# Redesigning an antibody Fv against a Streptomyces PIG-L family deacetylase

The target is a PIG-L family deacetylase from Streptomyces: MAGDGSGRLTVTAIGPSGLGTFARRQTAASGGWGEWQPLFGWSAAAPALAVNADGRLEAFSLSPGGARLNHRWQTSPGGDVHPGGEFGEPGIRLVATPTAALDATGRLHVFAVTVAGRIRRRVQSGPSGGWHPWTAFGDRTVAPVVAGTPAL

The starting antibody Fv, numbered sequentially along each chain: VH: QVQLVQSGAEVKETGESLNISCKVSGNSSTDSFISWVRQMPGNGLEWMGRIFPDDSYINYRPSFQGHVTISADKSTSTAYLQWRSLKASDTAMYYCARETLTWDKSTGKYILFVIWGQGTMVTVSS VL: EIVMTQSPLTLPVTPGAPASISCRSSQSLLNELGNLYLDWYLQKPGQSPQLLIYLASNRASGVPDRFSGSGSGTDFTLKISRVEAEDVGVYYCMQSLETLDFGQGTRLEIK

The two are predicted to dock like this:
């Protein structure tokens, strides 16, 4: 769940067994809720949400097997959602939906844990802007500790 | 206009290996599962397992896990069902099926569309 | 795994008469959004299965009005108001809430 720059909350959900993802937005800052809208197709979990410095929402969804990370975003605060595209690192499989946070300069950072237990990071090139390539974050392997971590 | 075209009928002996295929043609989306379904002679449909070819995510029905291998080649849009050693009880019709999610605006729901291949008859004699 | 139980397994019907097929699931097929993940398929002799009803009650494109589906939670029914010769085949219910599971099939026969 996240609030956008219009003061409206957005909640995301996933269907059983990855049967599609969808979102619901408030109709006003303190109002009721709009209709459910489709967000991503087959997915491993409910999409992650983050808010840009300019109030636009960013959404991220992991494919069922974790090999593809999909990305959609609002084209304006509270506006339409771009169809999106691939956001993940080619050839890299993730254990869970990434997390994202805004830094003090107004840039979003996206953090992902690979199946090998490594942390990868992608950072906006400017506030509410495009994205730099994925890079390593830290120099240690972490245990992939998330709900839905594969039992291997 | 999506079609699933399966490999031809097979006549095999017990202990032989086999690989049958399911090619997705037409305007294909990578956001789909491909399922395998068995129909033994005179019997109903049995779901065996599925693969998400885009990331090779596989689910098996527990009774089939270890007895068959499901795989896919994303570059050729082809899914496979494989046996290392066939048994007489593997005699059956095998269907592939493509599972696609489509948002139905009129109901506000995702619909699971399933498109079936024509089937591959496998006959295993002892 | 969801066990799907159909009855009857064989259904002899006089042409023009109504027919009714039951399907029961071992757990609810209702999701939190109010969807019933139960589909009905017809497999005509020598053919692949073809969709008749999706989400318990919606007719697929090209399916005649004489077919209707209903149900709630774990109990589902397919009805044919007037059986025609072309309706011969095996009817399957299928759950799609959690992977796929099929009922045993109901063979509809003209007597």
């Amino acid at each position: 769940m996240a609030g956008d720059g219009s003061g409206r909350l957005t909640v995301t959900a996933i269907g059983p067994s990855g049967l599609g993802t969808f979102a619901r937005r408030q109709t006003a800052a303190s109002g009721g809720w709009g209709e459910w809208q489709p967000l991503f197709g087959w997915s491993a979990a409910a999409p992650a949400l983050a808010v840009n410095a300019d109030g636009r929402l960013e959404a991220f969804s992991l494919s069922p097997g974790g090999a593809r990370l999909n990305h959609r975003w609002q084209t304006s605060p509270g506006g339409d959602v771009h169809p999106g595209g691939e956001f993940g690192e080619p050839g890299i499989r993730l254990v869970a939906t990434p997390t994202a946070a805004l830094d003090a300069t107004g840039r979003l950072h996206v953090f992902a844990v690979t199946v090998a237990g490594r942390i990868r990071r992608r950072v906006q090139s400017g506030p509410s802007g495009g994205w730099h390539p994925w890079t390593a974050f830290g120099d240690r392997t972490v245990a992939p500790v998330v709900a839905g971590t594969p039992a291997l | 206009q999506v079609q699933l075209v399966q490999s031809g009928a097979e006549v095999k002996e017990t202990g032989e290996s086999l690989n049958i295929s399911c090619k997705v043609s037409g305007n294909s989306s990578t956001d789909s599962f491909i399922s395998w379904v068995r129909q033994m002679p005179g019997n109903g449909l049995e779901w065996m397992g599925r693969i998400f070819p885009d990331d090779s995510y596989i689910n098996y029905r527990p009774s089939f896990q270890g007895h068959v291998t499901i795989s896919a080649d994303k570059s050729t849009s082809t899914a496979y069902l494989q046996w290392r050693s066939l048994k007489a009880s593997d005699t059956a019709m095998y269907y592939c099926a493509r599972e696609t999610l489509t948002w139905d605006k009129s109901t506000g729901k995702y619909i699971l569309f399933v498109i079936w291949g024509q089937g591959t008859m496998v006959t295993v004699s002892s | 795994e969801i066990v799907m139980t159909q009855s009857p397994l064989t259904l002899p019907v006089t042409p023009g008469a109504p027919a009714s097929i039951s399907c029961r699931s071992s757990q609810s097929l209702l999701n939190e959004l109010g969807n019933l993940y139960l589909d009905w398929y017809l497999q005509k002799p020598g053919q692949s299965p073809q969709l008749l009803i999706y989400l318990a009650s919606n007719r697929a494109s090209g399916v005649p009005d004489r077919f209707s589906g209903s149900g709630s939670g774990t109990d589902f029914t397919l009805k044919i108001s007037r059986v025609e010769a072309e309706d011969v085949g095996v009817y399957y219910c299928m759950q799609s809430l959690e992977t796929l599971d099929f009922g045993q099939g109901t063979r509809l026969e003209i007597k």

Every structure here is computed, and every effect on binding reflects a prediction model's judgment of the interface rather than a measurement.

## Step 1: heavy L101R + light E98V

Heavy L101R + light E98V is predicted to diminish binding sharply, so the starting design remains the incumbent. Heavy L101, in CDR-H3, rests against target L19, G41 and W42, while light E98 only grazes target S17. The model cannot place the variant reliably. A long, charged arginine may suit that largely nonpolar patch poorly, but this step cannot separate the two changes.

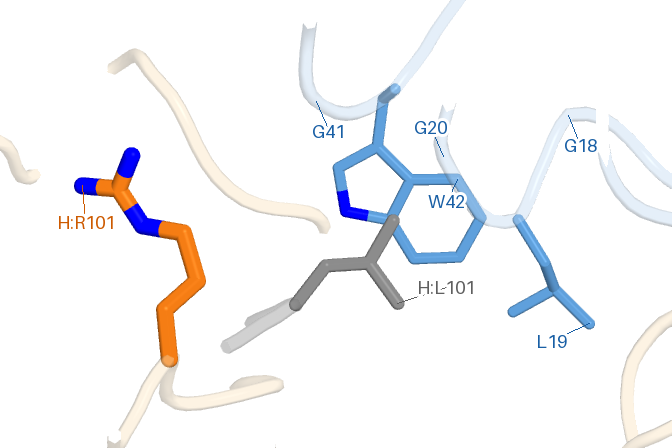
Heavy L101R overlaid on the earlier pose, with the old side chain gray, the new one orange, and target L19, G41, W42 and their neighbors blue. Throughout, dashed lines are the polar contacts of just the one model drawn; the text goes by what most predictions agree on, which may be fewer bonds.

## Step 2: heavy L101P + heavy G108R

With heavy L101P + G108R, predicted binding is improved, and both changes enter the incumbent. Proline keeps leucine's contacts with target L19, G41 and W42, and its ring may stiffen CDR-H3. Heavy G108 has no consistent partner, whereas arginine reaches target E35 and forms a salt bridge. Elsewhere, heavy D31 gains contact with target G41, and light N31 leaves target P16. Either change, or both, could supply the benefit.

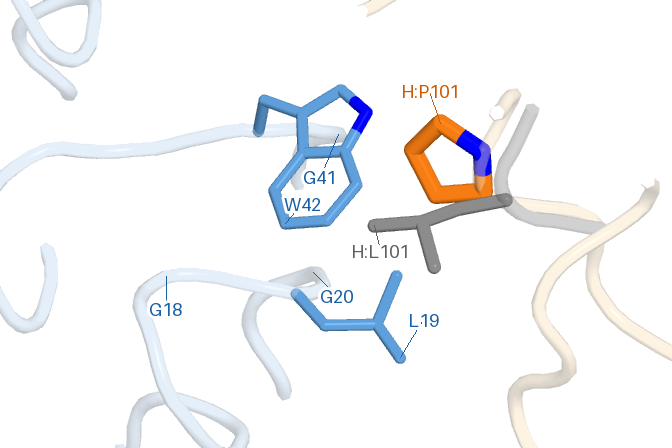
Heavy L101P beside target G18, L19, G20, G41 and W42.

## Step 3: heavy F33V

Heavy F33V is far inferior by the score. This CDR-H1 phenylalanine spans target W42 and P64, but valine reaches only W42. Nearby, heavy D31 stops resting against target G41 and W42, and trades its hydrogen bond to the W42 backbone for one made through its own backbone. The ring seems to supply both reach and support for its loop.

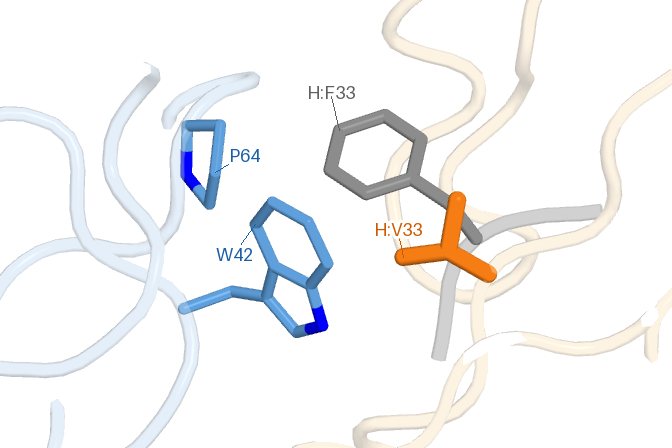
Heavy F33V with target W42 and P64.

## Step 4: heavy L112A + light Y37D

Heavy L112A + light Y37D is expected to hurt badly. Heavy L112 touches target L19 and W42, and alanine keeps only L19. Light Y37 lies against target P16, which aspartate hardly reaches. Heavy D31 also loses its hold on target G41 and W42. Both changes remove nonpolar surface, a likely cost that new contacts elsewhere with target L19 and P16 do not repay.

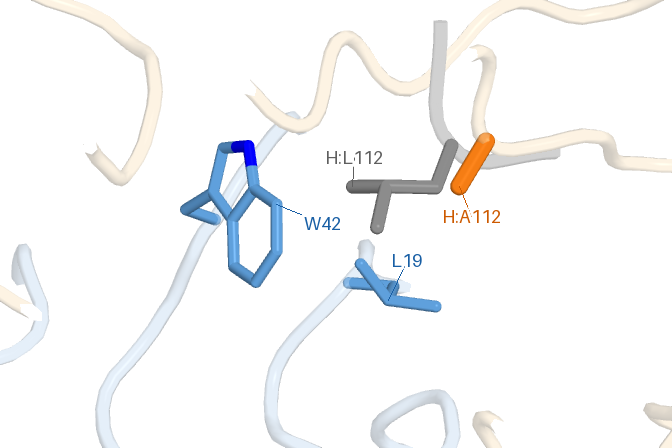
Heavy L112A with target L19 and W42.

## Step 5: heavy D31L + heavy D54N

After heavy D31L + D54N, the Fv is much less likely to bind, by the model. In the incumbent, heavy D31 hydrogen-bonds to the backbone of target W42, and heavy D54 forms a salt bridge with target R68. The variant has no dependable structure to inspect. Still, leucine's side chain cannot hydrogen-bond and asparagine has no charge, so either loss could matter.

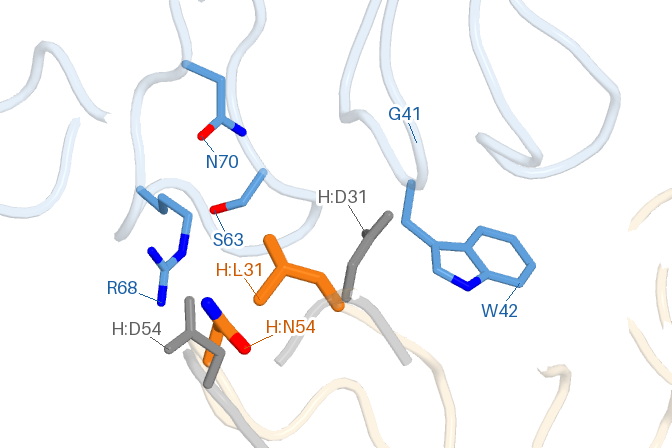
Heavy D31L + D54N overlaid on the earlier pose, near target G41, W42 and R68.

## Step 6: light Y37F

Light Y37F reduces predicted binding. Phenylalanine sits against target P16 just as the CDR-L1 tyrosine does, so the contacts do not explain the drop. The hydroxyl, the only chemical difference, apparently contributes something they do not capture.

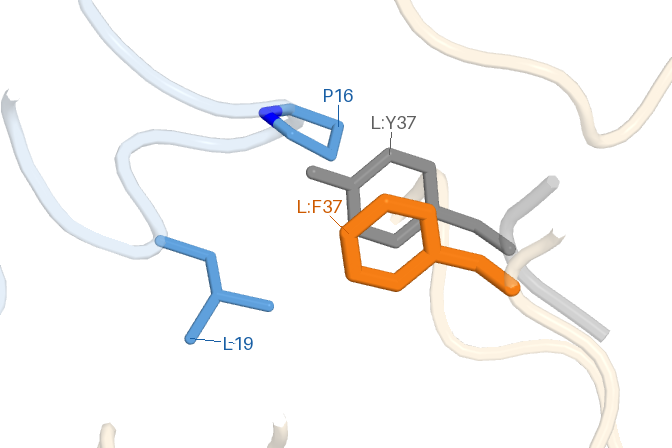
Light Y37F with target P16 and L19.

## Step 7: heavy F33Y + heavy P101R + heavy Y110L

The score rates heavy F33Y + P101R + Y110L far inferior to the incumbent. Heavy Y33 keeps the contacts with target W42 and P64, but heavy R101 loses W42 while retaining L19 and G41. Heavy L110 gives up target G20, P38 and the hydrogen bond to the F40 backbone, touching only L19 and F22. Heavy D31 also disengages from target G41 and W42. The lost contacts point toward the CDR-H3 changes, though neither is tested alone.

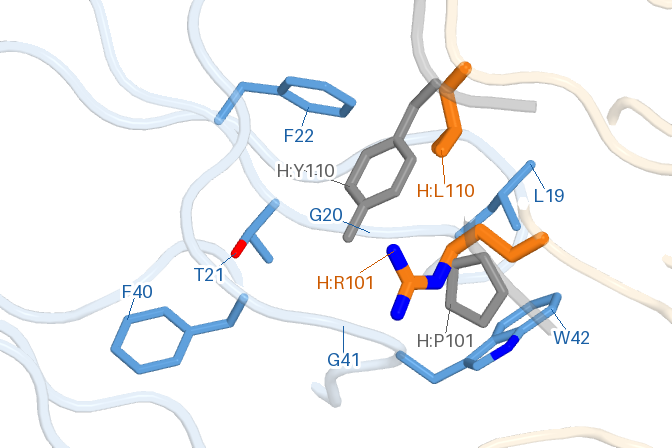
Heavy Y110L + P101R among target L19, G20, F22, F40, G41 and W42.

## Step 8: heavy F52W

Heavy F52W leaves predicted binding essentially unchanged, and the incumbent keeps its phenylalanine. Either ring covers target W42 and P64 from CDR-H2. Around it, gains and losses may cancel: heavy D55 acquires a salt bridge with target R93 but drops its hydrogen bond to target S63, and heavy D31 no longer nestles against target G41 and W42.

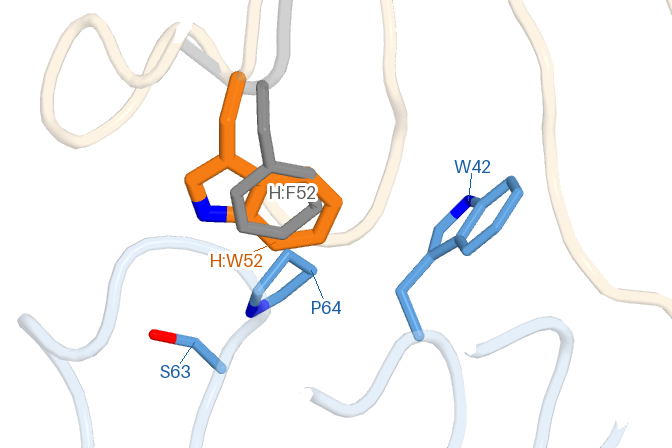
Heavy F52W with target W42, S63 and P64.

## Step 9: heavy D55G + light Y37L

Together, heavy D55G + light Y37L are predicted to diminish binding greatly. Heavy D55 hydrogen-bonds to target S63, R93 and the backbone of G65 and G66, whereas glycine makes no lasting contact. Light L37 leaves target P16 and merely brushes L19. Heavy F52 and S56 pick up contacts with target S63 and G65, but heavy D31 lets go of target G41 and W42. With several areas disturbed, the blame cannot be assigned to one change.

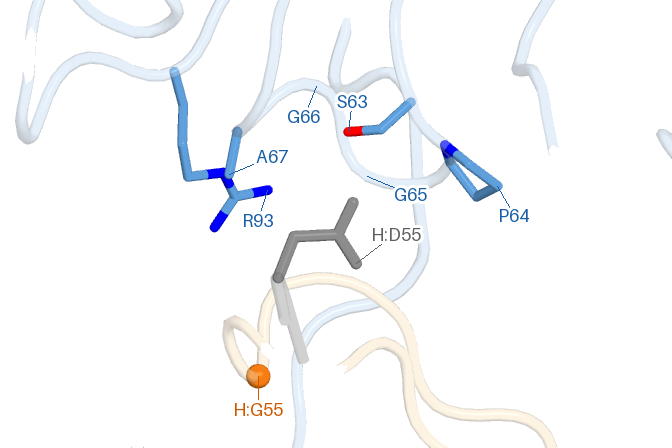
Heavy D55G beside target S63 through A67 and R93.

## Step 10: light Y37R

Light Y37R is expected to hurt. Arginine gives up tyrosine's contact with target P16 and only skims L19. Aromatic rings often stack well against proline, and a flexible, charged chain is probably a poor substitute.

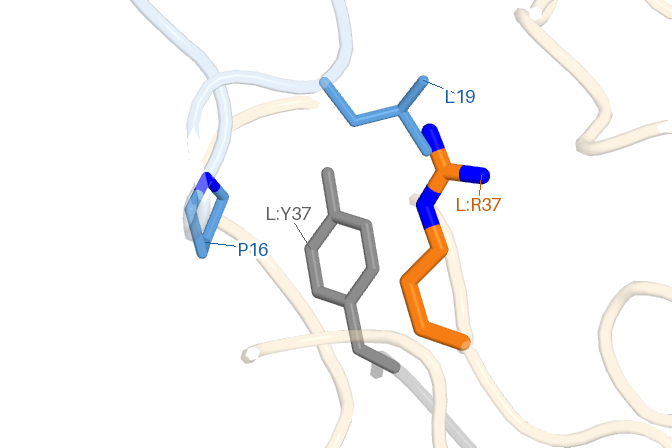
Light Y37R with target P16 and L19.

## Step 11: heavy Y110F

Heavy Y110F is predicted to boost binding and joins the incumbent. The ring stays against target G20, F22 and P38 and adds T21, while the hydrogen bond to the F40 backbone disappears. A buried hydroxyl has to shed its water, so that bond may bring little net gain, and the ring may settle more snugly without it. The same substitution lowers predicted binding at light Y37, so each tyrosine needs its own test.

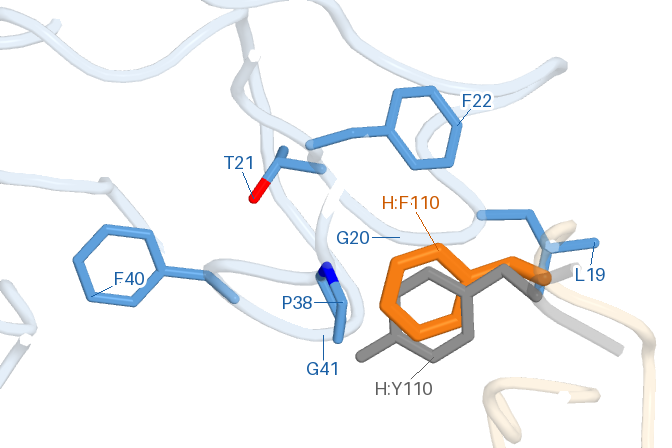
Heavy Y110F among target G20, T21, F22, P38 and F40.

## Step 12: heavy S32V + light N58R + light E98D

Heavy S32V + light N58R + light E98D is superior by the score, and all three changes pass into the incumbent. The contacts offer no explanation. Before and after, heavy position 32 only grazes target W42, light position 98 only grazes target S17, and light position 58 has no stable partner. An indirect effect on loop shape or overall charge is possible.

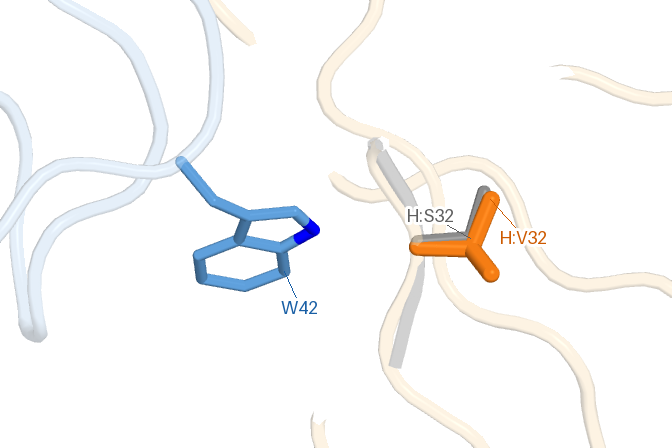
Heavy S32V next to target W42.

## Step 13: heavy R50P + heavy D54L

Predicted binding is greatly reduced by heavy R50P + D54L, and the model finds no trustworthy arrangement for the complex. Leucine cannot keep heavy D54's salt bridge with target R68. Heavy R50 has only glancing contact with target S17 and W42, but proline there could distort the strand leading into the CDR-H2 loop. Either change might be responsible.

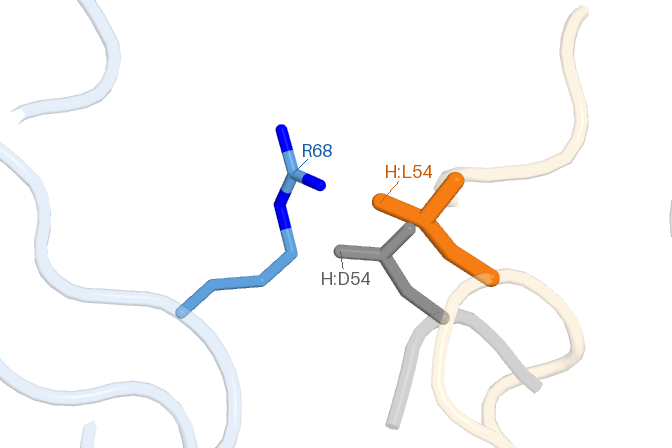
Heavy D54L overlaid on the earlier pose, next to target R68.

## Step 14: heavy D55L + heavy L112R + light L33V

By the model, heavy D55L + heavy L112R + light L33V makes binding far less likely. The variant's placement is uncertain, so only the old contacts offer clues. Leucine cannot reproduce heavy D55's side-chain hydrogen bonds, arginine brings charge to where heavy L112 meets target L19 and W42, and valine shortens light L33's reach toward target F22.

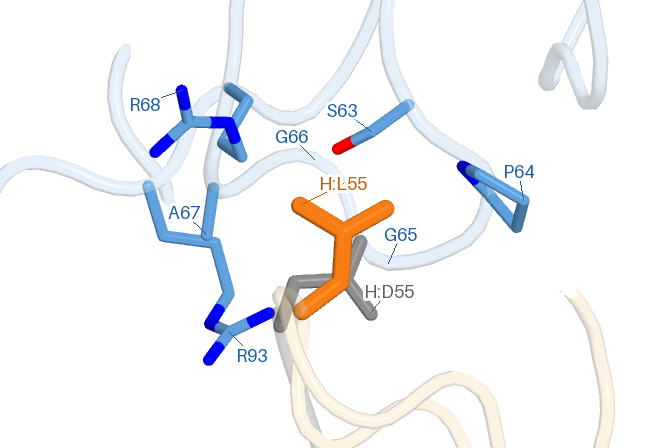
Heavy D55L overlaid on the earlier pose, beside target S63 through R68 and R93.

## Step 15: light Y37R

Light Y37R, now made in the updated incumbent, is expected to hurt severely. Arginine again exchanges target P16 for a faint touch on L19. This time CDR-H3 is affected too: heavy W103 loses target Q37, and heavy F110 loses target L19 and G20, although light N31 picks up P16. That wider disturbance may explain why the penalty exceeds that of step 10.

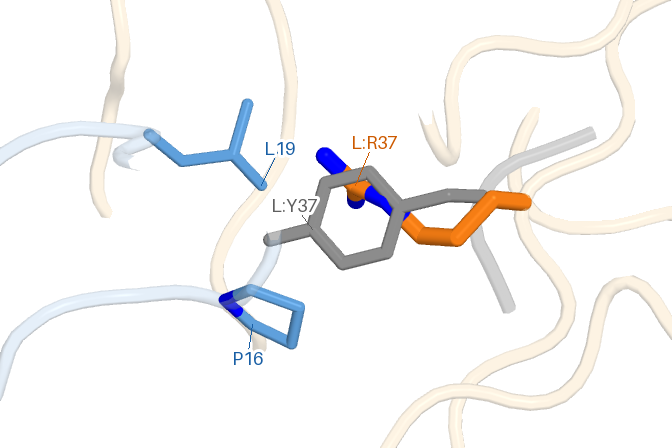
Light Y37R near target P16 and L19.

## Step 16: heavy Y57N + light Y37H + light D98N

Heavy Y57N + light Y37H + light D98N is inferior by the score. Heavy N57 still meets target P64 and G65, light H37 still meets target P16, and light N98 gains a hydrogen bond to target S17. However, light T99 loses its backbone bond to that serine, and heavy F110 loses target L19. Despite added light-chain contacts with target P16 and W36, smaller replacements for the tyrosines may cover their partners less well.

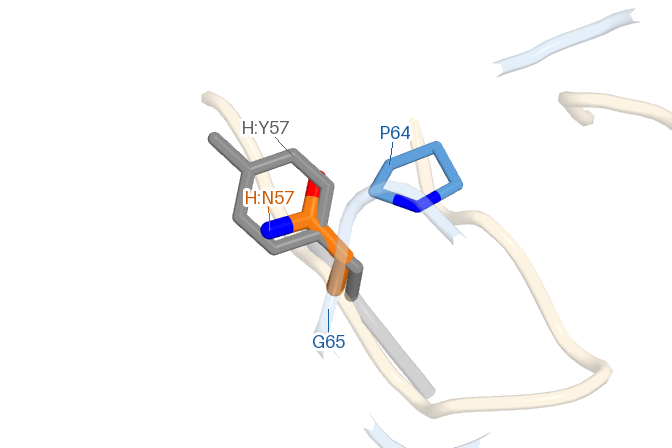
Heavy Y57N with target P64 and G65.

## Step 17: heavy D55G

On its own, heavy D55G is predicted to diminish binding drastically, leaving no reliable model of the complex. This isolates a change from step 9, albeit in a later incumbent. Glycine has no side chain to hydrogen-bond with target S63 or the G65 and G66 backbone, which suggests that the aspartate anchors CDR-H2 to this loop.

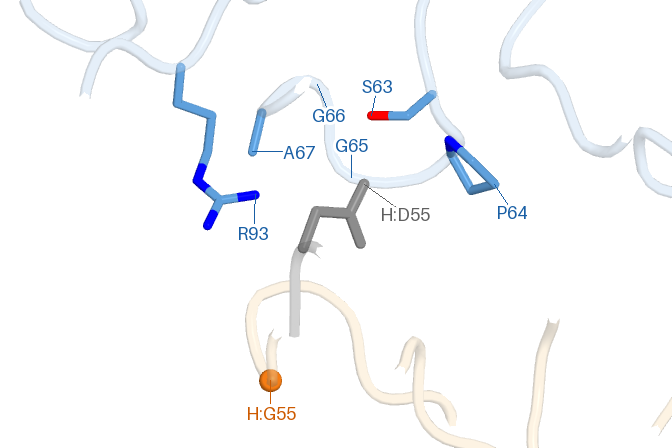
Heavy D55G overlaid on the earlier pose, beside target S63 through A67 and R93.

## The final design

The best design is the incumbent from step 12: VH: QVQLVQSGAEVKETGESLNISCKVSGNSSTDVFISWVRQMPGNGLEWMGRIFPDDSYINYRPSFQGHVTISADKSTSTAYLQWRSLKASDTAMYYCARETPTWDKSTRKFILFVIWGQGTMVTVSS VL: EIVMTQSPLTLPVTPGAPASISCRSSQSLLNELGNLYLDWYLQKPGQSPQLLIYLASRRASGVPDRFSGSGSGTDFTLKISRVEAEDVGVYYCMQSLDTLDFGQGTRLEIK

It carries heavy S32V + L101P + G108R + Y110F and light N58R + E98D. It is far superior to the start by the score, and the model is confident in its interface.

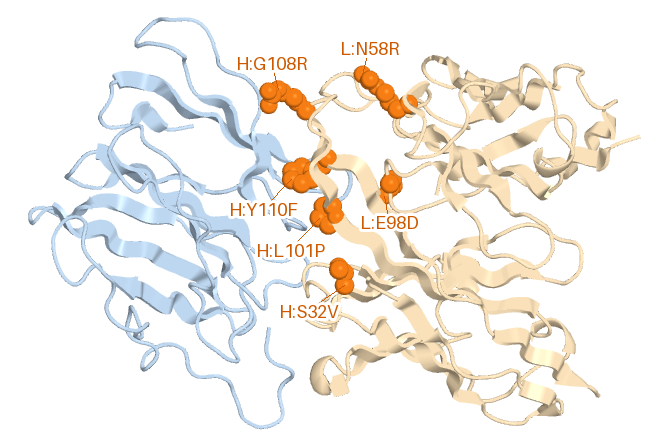
The final complex, with the target pale blue, the binder pale orange and side chains that differ from the start as orange spheres.

## What this target wants from a binder

The predictions favor nonpolar cover around target W42, P64 and L19. That means aromatic rings at heavy 33 and 52, where tryptophan does about as well as phenylalanine at the latter, with proline at heavy 101 and leucine at heavy 112. Along target F22 and P38, phenylalanine is preferred to tyrosine at heavy 110, next to the untested heavy W103. Against target P16, light Y37 outperforms phenylalanine and arginine, and no combination that replaces it helps.

Polar contacts surround this core. Aspartate at heavy 55, bonded to the target's S63 to G66 stretch, has the clearest support. Heavy D31 at the target W42 backbone, heavy D54 facing target R68 and heavy R108 facing target E35 also look worth keeping, as does heavy Y57 over target P64 and G65, though their evidence comes from combined changes.

The predictions argue against shrinking heavy F33, removing the side chain of heavy D55 or replacing light Y37. Combinations that put arginine at heavy 101 or 112, alanine at heavy 112 or proline at heavy 50 also fare poorly. Added charge seems best placed where an opposite charge can meet it, away from the nonpolar patch at target L19 and W42.